Mutations in a minibinder against the copper chaperone PCu(A)C

The target was the copper chaperone PCu(A)C from Sphaerotilaceae, possibly a single domain of it.

Target sequence: MQALNLNPSRRHWLRLGLGLGLGGLTLLPAARACEFYTDTLRVTHPYCHATDPGATEAVVCMKFDEVSRSDRLVGVTTPVARDAEIAGALARPVVDFLIPAGEETWLHERGTWLRLTGLRQPLHVGRAYPLQLDFEHGGTVLATLTVDYPALRFR

Starting binder sequence: HIIKIIKIRIKIFKEEAEEFIEEIKNLKKEIKDLKELLKESKEEGNKEQSKDVEEFIRKFKKFLKEQKKLFKLFIIINIIIIILLLA

The two are predicted to dock like this:
């Protein structure tokens, strides 16, 4: 069992609080729901669509930004699936996805996305499930996968 | 001049504090959702899933404790800054 990396979003709050002592005004970014921080990047809104009954796979999308150092997603763990892989344009039979510094990068079904395999249960609309993400440099983050309505998203 | 600076810091402090409270609230909700998932997993007899869910509950509870500690530190630091501005 490896110790989880602290969510570093609260580290940047402490730095911003101290920095305001010199009159340098930095507007704090509004926290969005489902934002998760590592030492090197922010993960925004991991989500999937509800799965059909009997489905064994799920498509998971998310955004990476505020990337201070190039990093790599190297592991994904959740109690609702046996395994995970990268699918789409940069498909790999394991989790291995490059996140370059200084730019916004997406896992999204229109390009390269995360696929959960061996689902242990249906993923229901309105439910949230734990999703552990392991990064090569940023460490481990304990994120949450939300399940969106299929009718609210184009297919 | 100094009063205006103090008012700006209090506004930013309030906004940041609200973000901490929201995060803590969200973590509490996630733990509640995990406990429901654990109950469902046990009712279906899925021992492997139940064990994994219990592990995630422990991780989320540890995160919640750490966030509460960070919030306390955030409060203390901002109070000290405001006191220094008043001196």
């Amino acid at each position: 069992m490896q110790a989880l990396n602290l969510n570093p979003s609260r580290r940047h709050w402490l730095r911003l609080g101290l920095g305001l002592g010199l009159g340098g005004l930095t507007l704090l970014p509004a926290a969005r729901a489902c934002e998760f921080y590592t030492d090197t990047l922010r993960v925004t809104h991991p989500y999937c669509h509800a799965t059909d009954p009997g489905a064994t796979e799920a498509v998971v999308c998310m955004k990476f930004d505020e990337v201070s150092r190039s990093d790599r997603l190297v592991g994904v763990t959740t109690p609702v699936a046996r395994d995970a892989e990268i699918a789409g344009a940069l498909a790999r039979p394991v989790v291995d996805f490059l996140i370059p510094a200084g730019e916004e990068t997406w896992l999204h079904e229109r390009g390269t996305w995360l696929r959960l395999t061996g689902l242990r249960q249906p993923l229901h609309v309105g439910r949230a499930y734990p999703l552990q993400l392991d990064f090569e440099h940023g460490g481990t983050v304990l994120a949450t996968l939300t399940v969106d309505y299929p009718a609210l998203r184009f297919r | 001049h100094i009063i205006k600076i103090i008012k700006i810091r209090i506004k930013i402090f309030k906004e940041e504090a609200e973000e901490f409270i929201e995060e803590i609230k969200n973590l509490k909700k996630e733990i509640k959702d995990l406990k429901e998932l654990l109950k469902e997993s046990k009712e279906e007899g899925n021992k492997e899933q139940s064990k994994d869910v219990e592990e995630f509950i422990r991780k989320f509870k540890k995160f919640l404790k750490e966030q509460k500690k960070l919030f306390k530190l955030f409060i203390i630091i901002n109070i000290i800054i405001i006191i220094l501005l008043l001196a």

All structures and outcomes here were computed predictions about the binding interface, not measurements.

The binder mutation E48->W was likely a large setback relative to the starting design. E48, in helix 2, had formed salt bridges with target R82 and R120, and with tryptophan there the complex could not be modelled confidently. These arginines probably needed an acidic partner, which a bulky neutral ring could not provide.

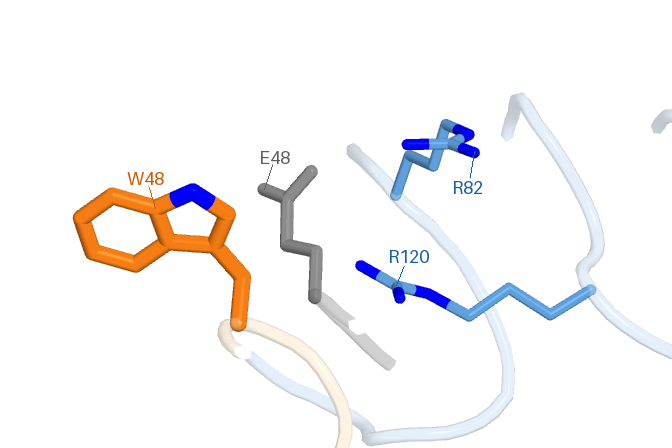
E48->W beside target R82 and R120, with the old side chain gray, the new one orange and target residues blue. These views use one predicted model apiece and draw its polar contacts as dashes; only those that persist from model to model count as bonds in the text.

In the F60->W variant, predicted binding was stronger than in the starting design. Both side chains, in helix 2, lay against target P130 and L142, and the larger ring may have covered this nonpolar patch more fully. The binder shifted, and its F56 lost contact with target L142 and its F63 with target L4. This variant became the current lead.

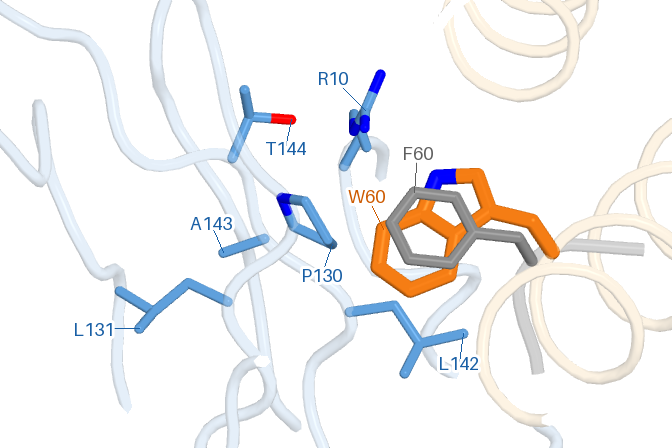
F60->W among target R10, P130, L131, L142, A143 and T144.

Following D33->R, V53->I and W60->F, predicted affinity fell far below that of the current lead. The binder moved, with R33 in helix 1 reaching target A128 and I53 in helix 2 retaining the contact with target P79. The restored F60 touched target L142 but no longer P130. Undoing the earlier gain probably contributed, although the other mutations may have shared the cost.

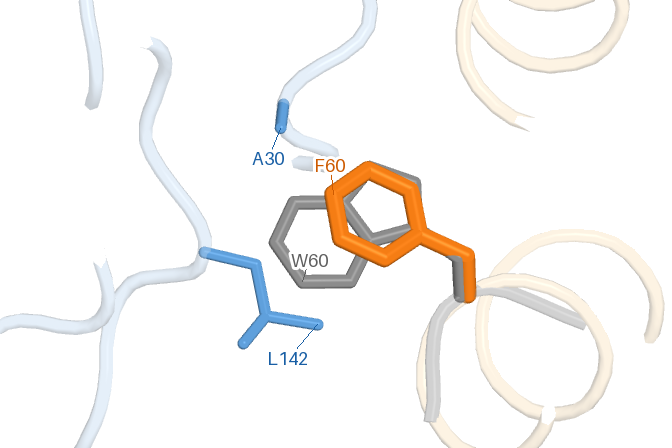
W60->F near target A30 and L142, with the old binder laid onto the new pose.

Combining I12->F, E22->Q and L27->Y in helix 1 was likely a major step backward. F12 gained a contact with target G19, position 22 remained unengaged, and position 27 went from grazing target R10 to grazing P8. In the shifted complex, binder E16 and E19 met target R15, but binder W60 left target P130. That loss may have outweighed the additions.

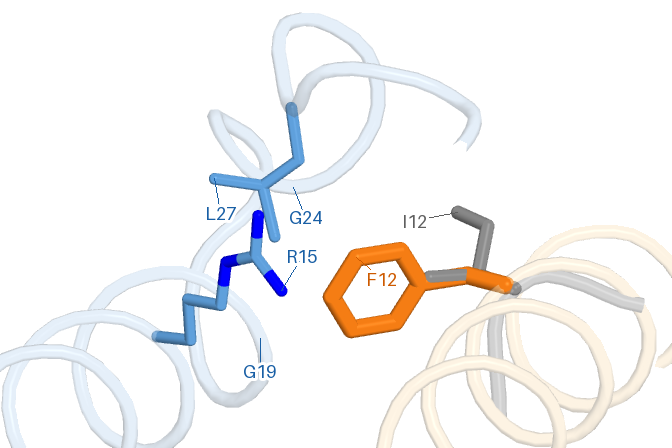
I12->F near target R15, G19, G24 and L27, with the old binder laid onto the new pose.

With E15->D, E19->R and F56->A, the modelled bond was much weaker than in the current lead, and no reliable arrangement emerged. In helix 1, E15 had no stable contact and E19 only brushed target L16. F56 in helix 2, however, had rested against target T77, T78, P79, P130 and Q132. Removing that ring was the likeliest cause, though it was not tested alone.

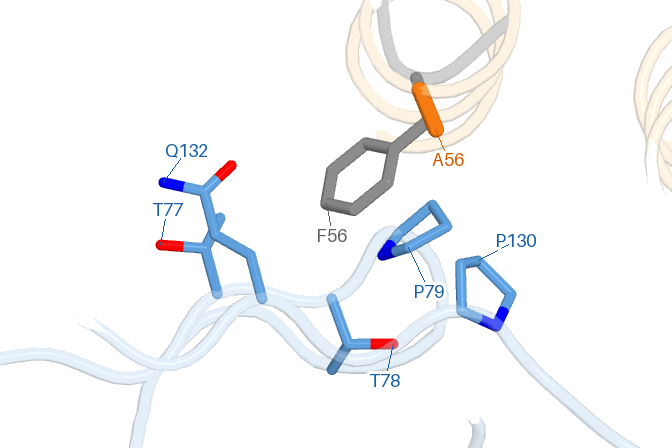
F56->A near target T77, T78, P79, P130 and Q132, with the variant laid onto the earlier pose.

After F63->K, predicted affinity was roughly maintained, and the current lead stayed. F63, in helix 2, had touched target P8, S9 and L142. Lysine kept only L142 but added a hydrogen bond to its backbone, while a shift brought binder W60 against target A143. A long carbon chain with a polar tip apparently substituted adequately for the ring.

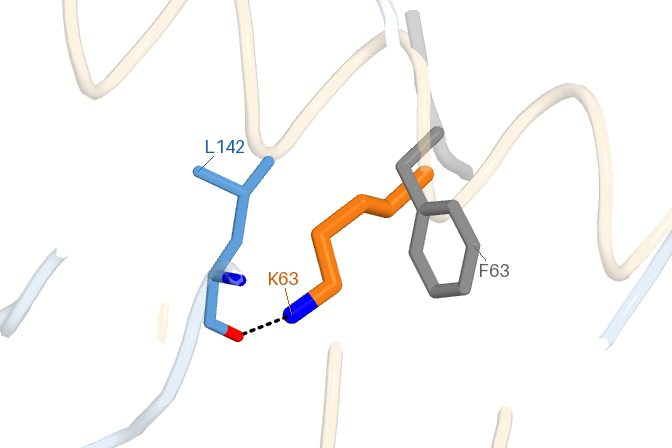
F63->K beside target L142, with the old binder laid onto the new pose.

F20->W was likely a severe setback. F20, in helix 1, had nestled against target W13 and L16, whereas the variant had no dependable placement on the target. The larger ring may not have fitted against those particular neighbours.

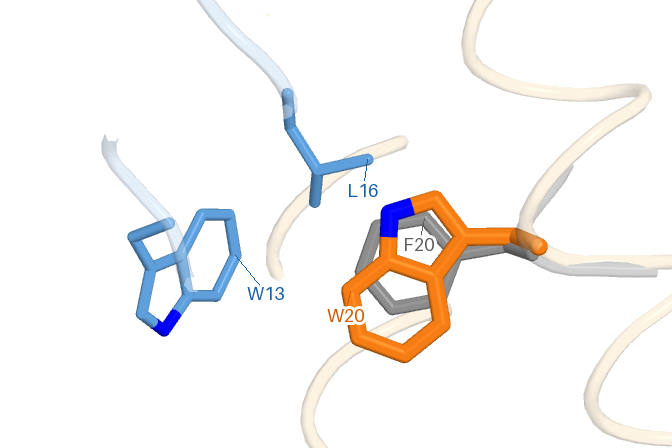
F20->W near target W13 and L16, with the variant laid onto the earlier pose.

In the Q49->W variant, binding was predicted to be far weaker than in the current lead. Q49, in helix 2, had hydrogen-bonded to target Q121 and the backbone of P79 while lying against R120. The variant yielded no trustworthy complex, perhaps because tryptophan could not replace the amide's bonds in this arrangement of the binder.

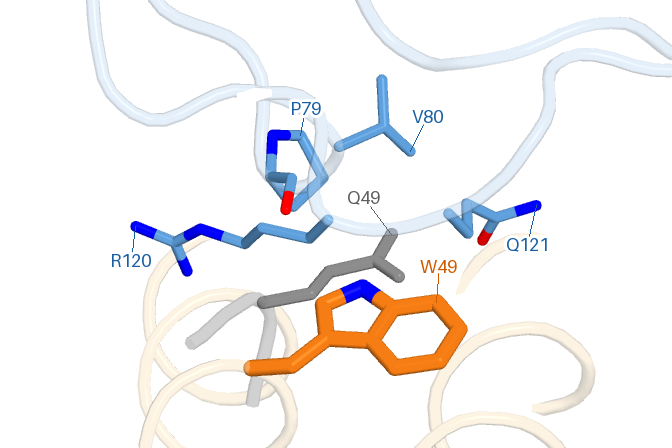
Q49->W among target P79, V80, R120 and Q121.

Following E30->W, E48->A and F74->R, computed affinity dropped sharply, and the binder's position became uncertain. E30 in helix 1 and E48 had formed salt bridges with target R10 and R82, respectively, while F74 in helix 2 had no lasting contact. A second failure without E48 was consistent with a need for its charge, but the effects could not be separated.

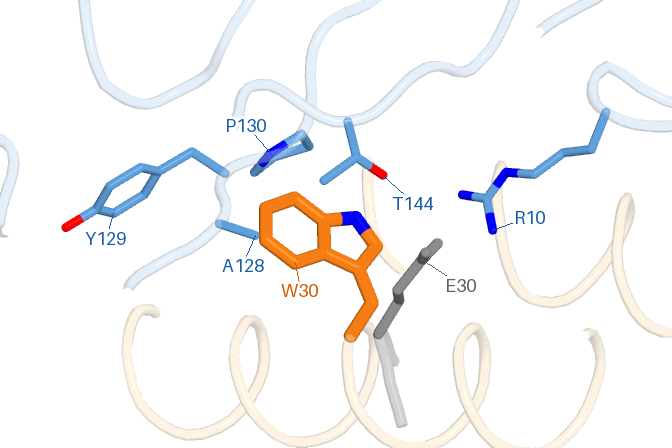
E30->W near target R10, A128, Y129, P130 and T144, with the variant laid onto the earlier pose.

Q49->F was likely a large loss as well, again leaving no credible complex. A phenyl ring can form neither of the hydrogen bonds that glutamine had made to target Q121 and the P79 backbone, which may explain the result.

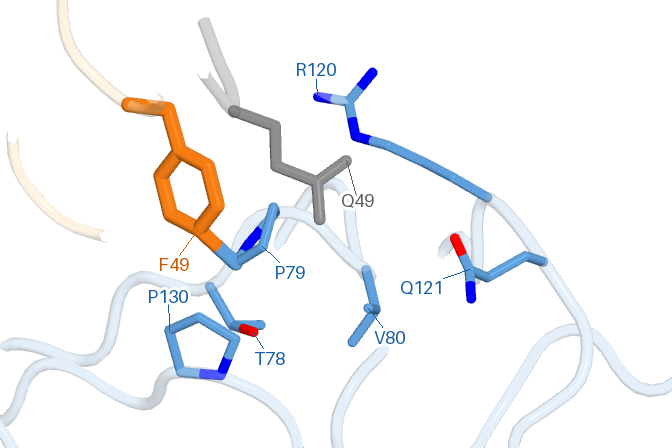
Q49->F among target T78, P79, V80, R120, Q121 and P130.

With F20->I, E22->G and N26->Y in helix 1, the predicted bond was weaker than in the current lead. I20 preserved the contacts with target W13 and L16, G22 stayed unengaged, and Y26 newly touched target A33 and hydrogen-bonded to T144. As the binder moved, its F71 and F74 reached target W13 and L20, but its W60 again left target P130. That separation, or glycine's tendency to destabilize helices, may have been responsible.

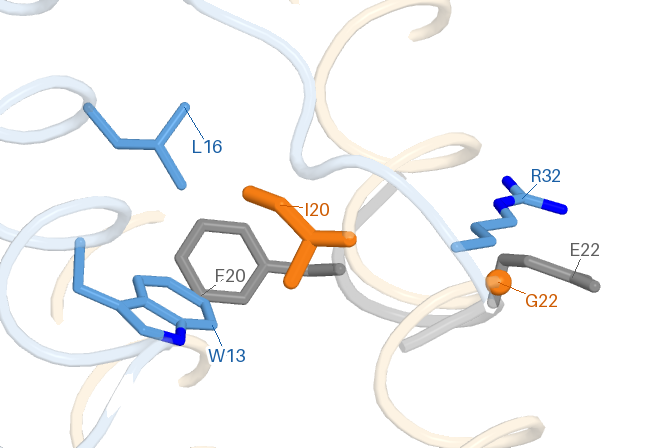
F20->I and E22->G near target W13, L16 and R32, with the old binder laid onto the new pose.

After I12->V, E15->D and E23->M in helix 1, predicted affinity decreased steeply. Positions 12 and 15 had no steady partner before or after, and methionine lost E23's glancing contacts with target R10 and R11. The binder shifted and its L37 met target P79. These small differences did not explain so large a decline.

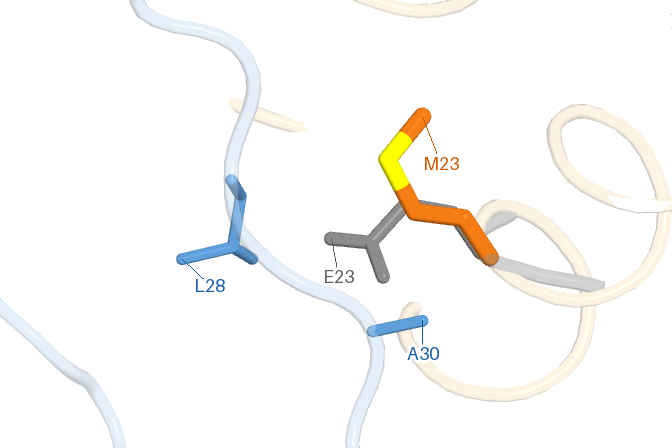
E23->M near target L28 and A30, with the old binder laid onto the new pose.

Together, E19->M, E30->M and F74->N were likely an improvement. Position 19 went from skimming target L16 to lying against P29 and R32. M30 traded the salt bridge with target R10 for contact with Y129 and P130, and the previously unengaged position 74 now hydrogen-bonded to the backbone of target L27. The complex rearranged, placing binder F20 against target L27 and P29 and binder E23 against target P29, while binder E40 lost its salt bridge with target R127. Flexible nonpolar side chains and a backbone-binding amide plausibly suited these surfaces, although no single mutation could be credited. All three were carried into the new current lead.

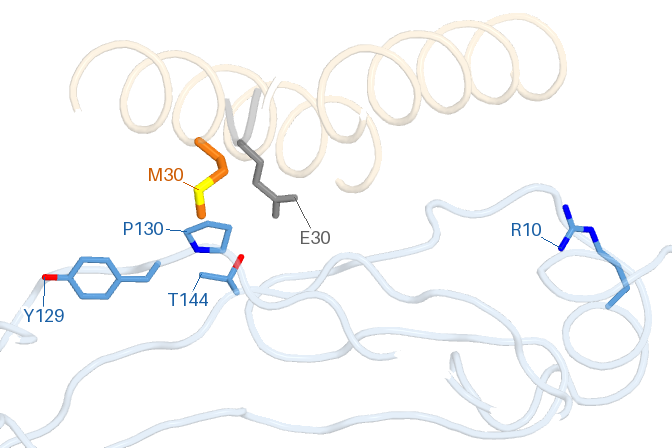
E30->M among target R10, Y129, P130 and T144.

In the V53->W variant, modelled binding was much weaker than in the current lead. Valine had touched only target P79, and tryptophan added V80 and P130. However, binder L37 moved from target P79 to Y129, and binder M30 exchanged target P130 for A128 and T144. The ring probably crowded its neighbours off the prolines, so its extra contacts brought no net benefit.

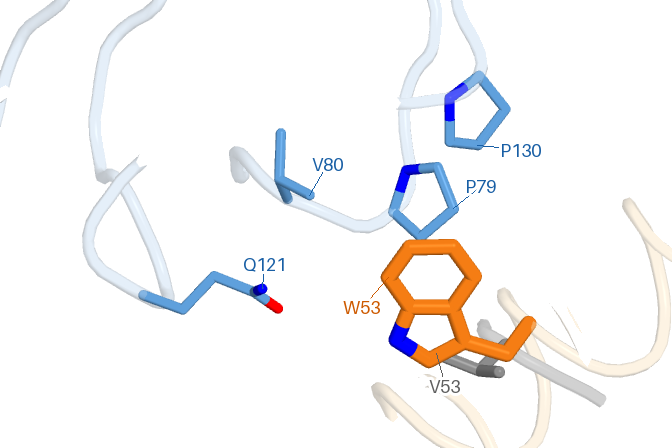
V53->W among target P79, V80, Q121 and P130.

Following L37->M, Q49->W and E54->K, predicted affinity increased. M37, in helix 1, kept leucine's contact with target P79 and extended to V80 and Y129, while binder M30 gained target A128. W49 retained the hydrogen bond to the target P79 backbone, presumably through its ring NH, and lay against R120 and Q121, giving up the hydrogen bond to the latter. Position 54, in helix 2, remained unengaged. Because Q49->W had failed alone earlier, its fit seemed to depend on the rearranged interface or the accompanying mutations. This variant became the current lead.

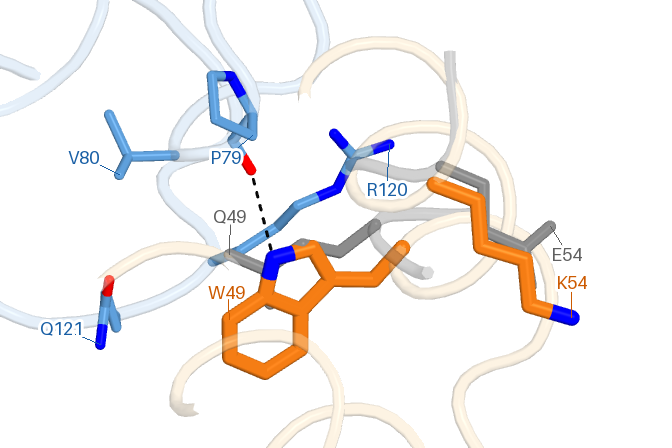
Q49->W and E54->K, shown with target P79, V80, R120 and Q121.

I12->L was likely a wash and was not kept. Neither side chain made steady contact with the target, so exchanging these similar residues had little to alter.

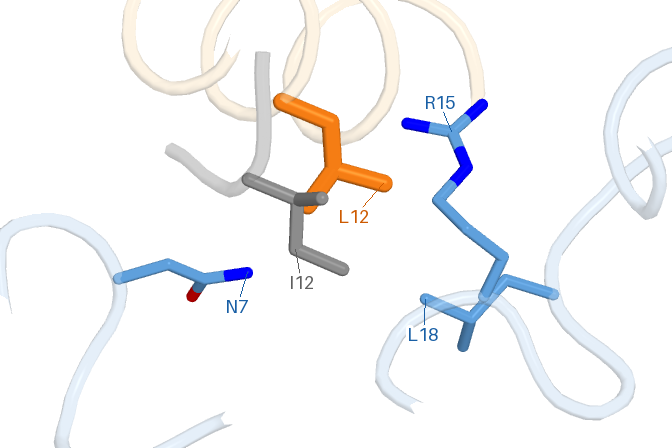
I12->L near target N7, R15 and L18.

With F20->W on this background, the predicted bond was about as strong as in the current lead, which stayed. Tryptophan retained phenylalanine's contacts with target L27, L28 and P29 and added a hydrogen bond to the L27 backbone. The loss of binder F63's contact and Q67's hydrogen bond with target A30 may have offset this. The ring that had failed beside target W13 and L16 was apparently tolerated against this loop.

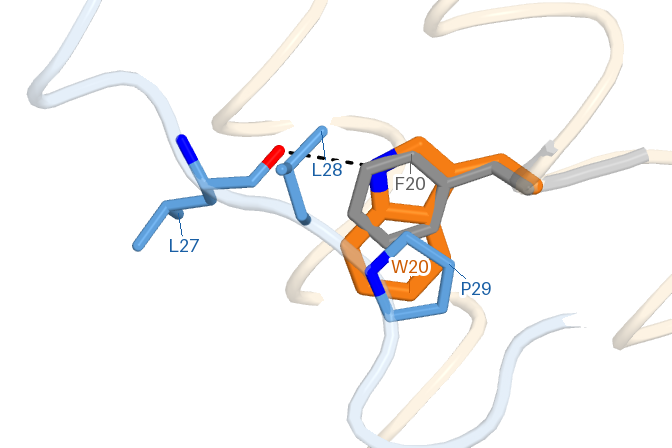
F20->W against target L27, L28 and P29.

After E16->T, F20->W and F63->K, expected affinity was essentially unchanged. T16, in helix 1, touched target T26 and L28 but lacked glutamate's hydrogen bond to T26. W20 and K63 again bonded to the backbones of target L27 and L142, respectively, and position 63 left target A30. Binder M19, K59 and N74 gained packing against target L28, L142 and L27, respectively, while binder E23, Q67 and L70 lost interactions with target A31, A30 and L27. The exchanges seemed to cancel, and none of these mutations was kept.

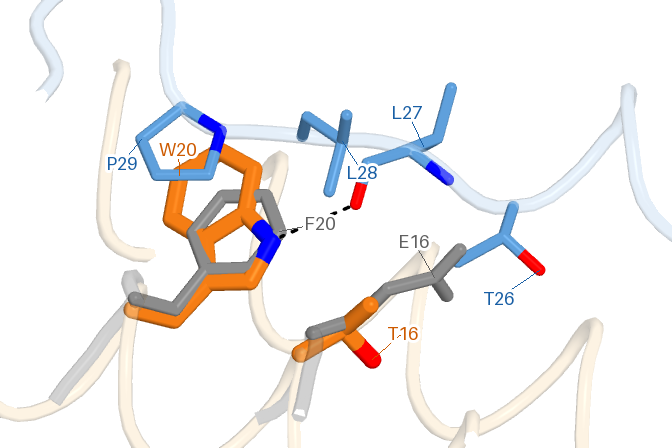
F20->W and E16->T beside target T26, L27, L28 and P29.

The best design overall carried E19->M, E30->M, L37->M, Q49->W, E54->K, F60->W and F74->N. It had a confidently modelled interface and was predicted to bind far better than the starting design.

Final binder sequence: HIIKIIKIRIKIFKEEAEMFIEEIKNLKKMIKDLKEMLKESKEEGNKEWSKDVKEFIRKWKKFLKEQKKLFKLNIIINIIIIILLLA

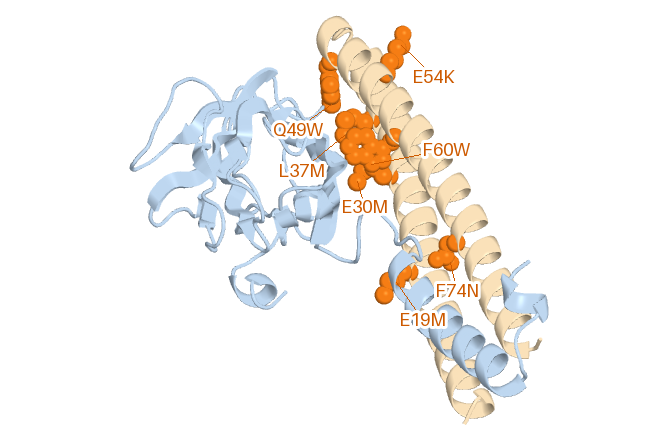
The whole final complex, with the target pale blue, the binder pale orange and side chains that differ from the start as orange spheres.

The predictions favored nonpolar coverage of target P79, Y129, P130 and L142. That meant phenylalanine at binder position 56, tryptophan at 60 (the only gain from a lone mutation), leucine at 34 and a compact valine at 53. Methionines at 30 and 37 also suited this surface, though each arrived with other mutations. Target R82 and R120 appeared to want acidic partners, supplied by binder E48 and, for R120, D52. Position 49 suited a hydrogen-bond donor for the target P79 backbone, with tryptophan succeeding only in the later context.

Along the target loop from T26 to R32, the predictions favored methionine at binder position 19 and an aromatic ring at 20, with polar E16, E23, Q67 and N74 supplying hydrogen bonds. Position 63 accepted phenylalanine or lysine. They argued against removing the charge at 48, truncating F56, placing phenylalanine at 49 or tryptophan at 53, and accepting new peripheral contacts at the cost of binder W60's hold on target P130.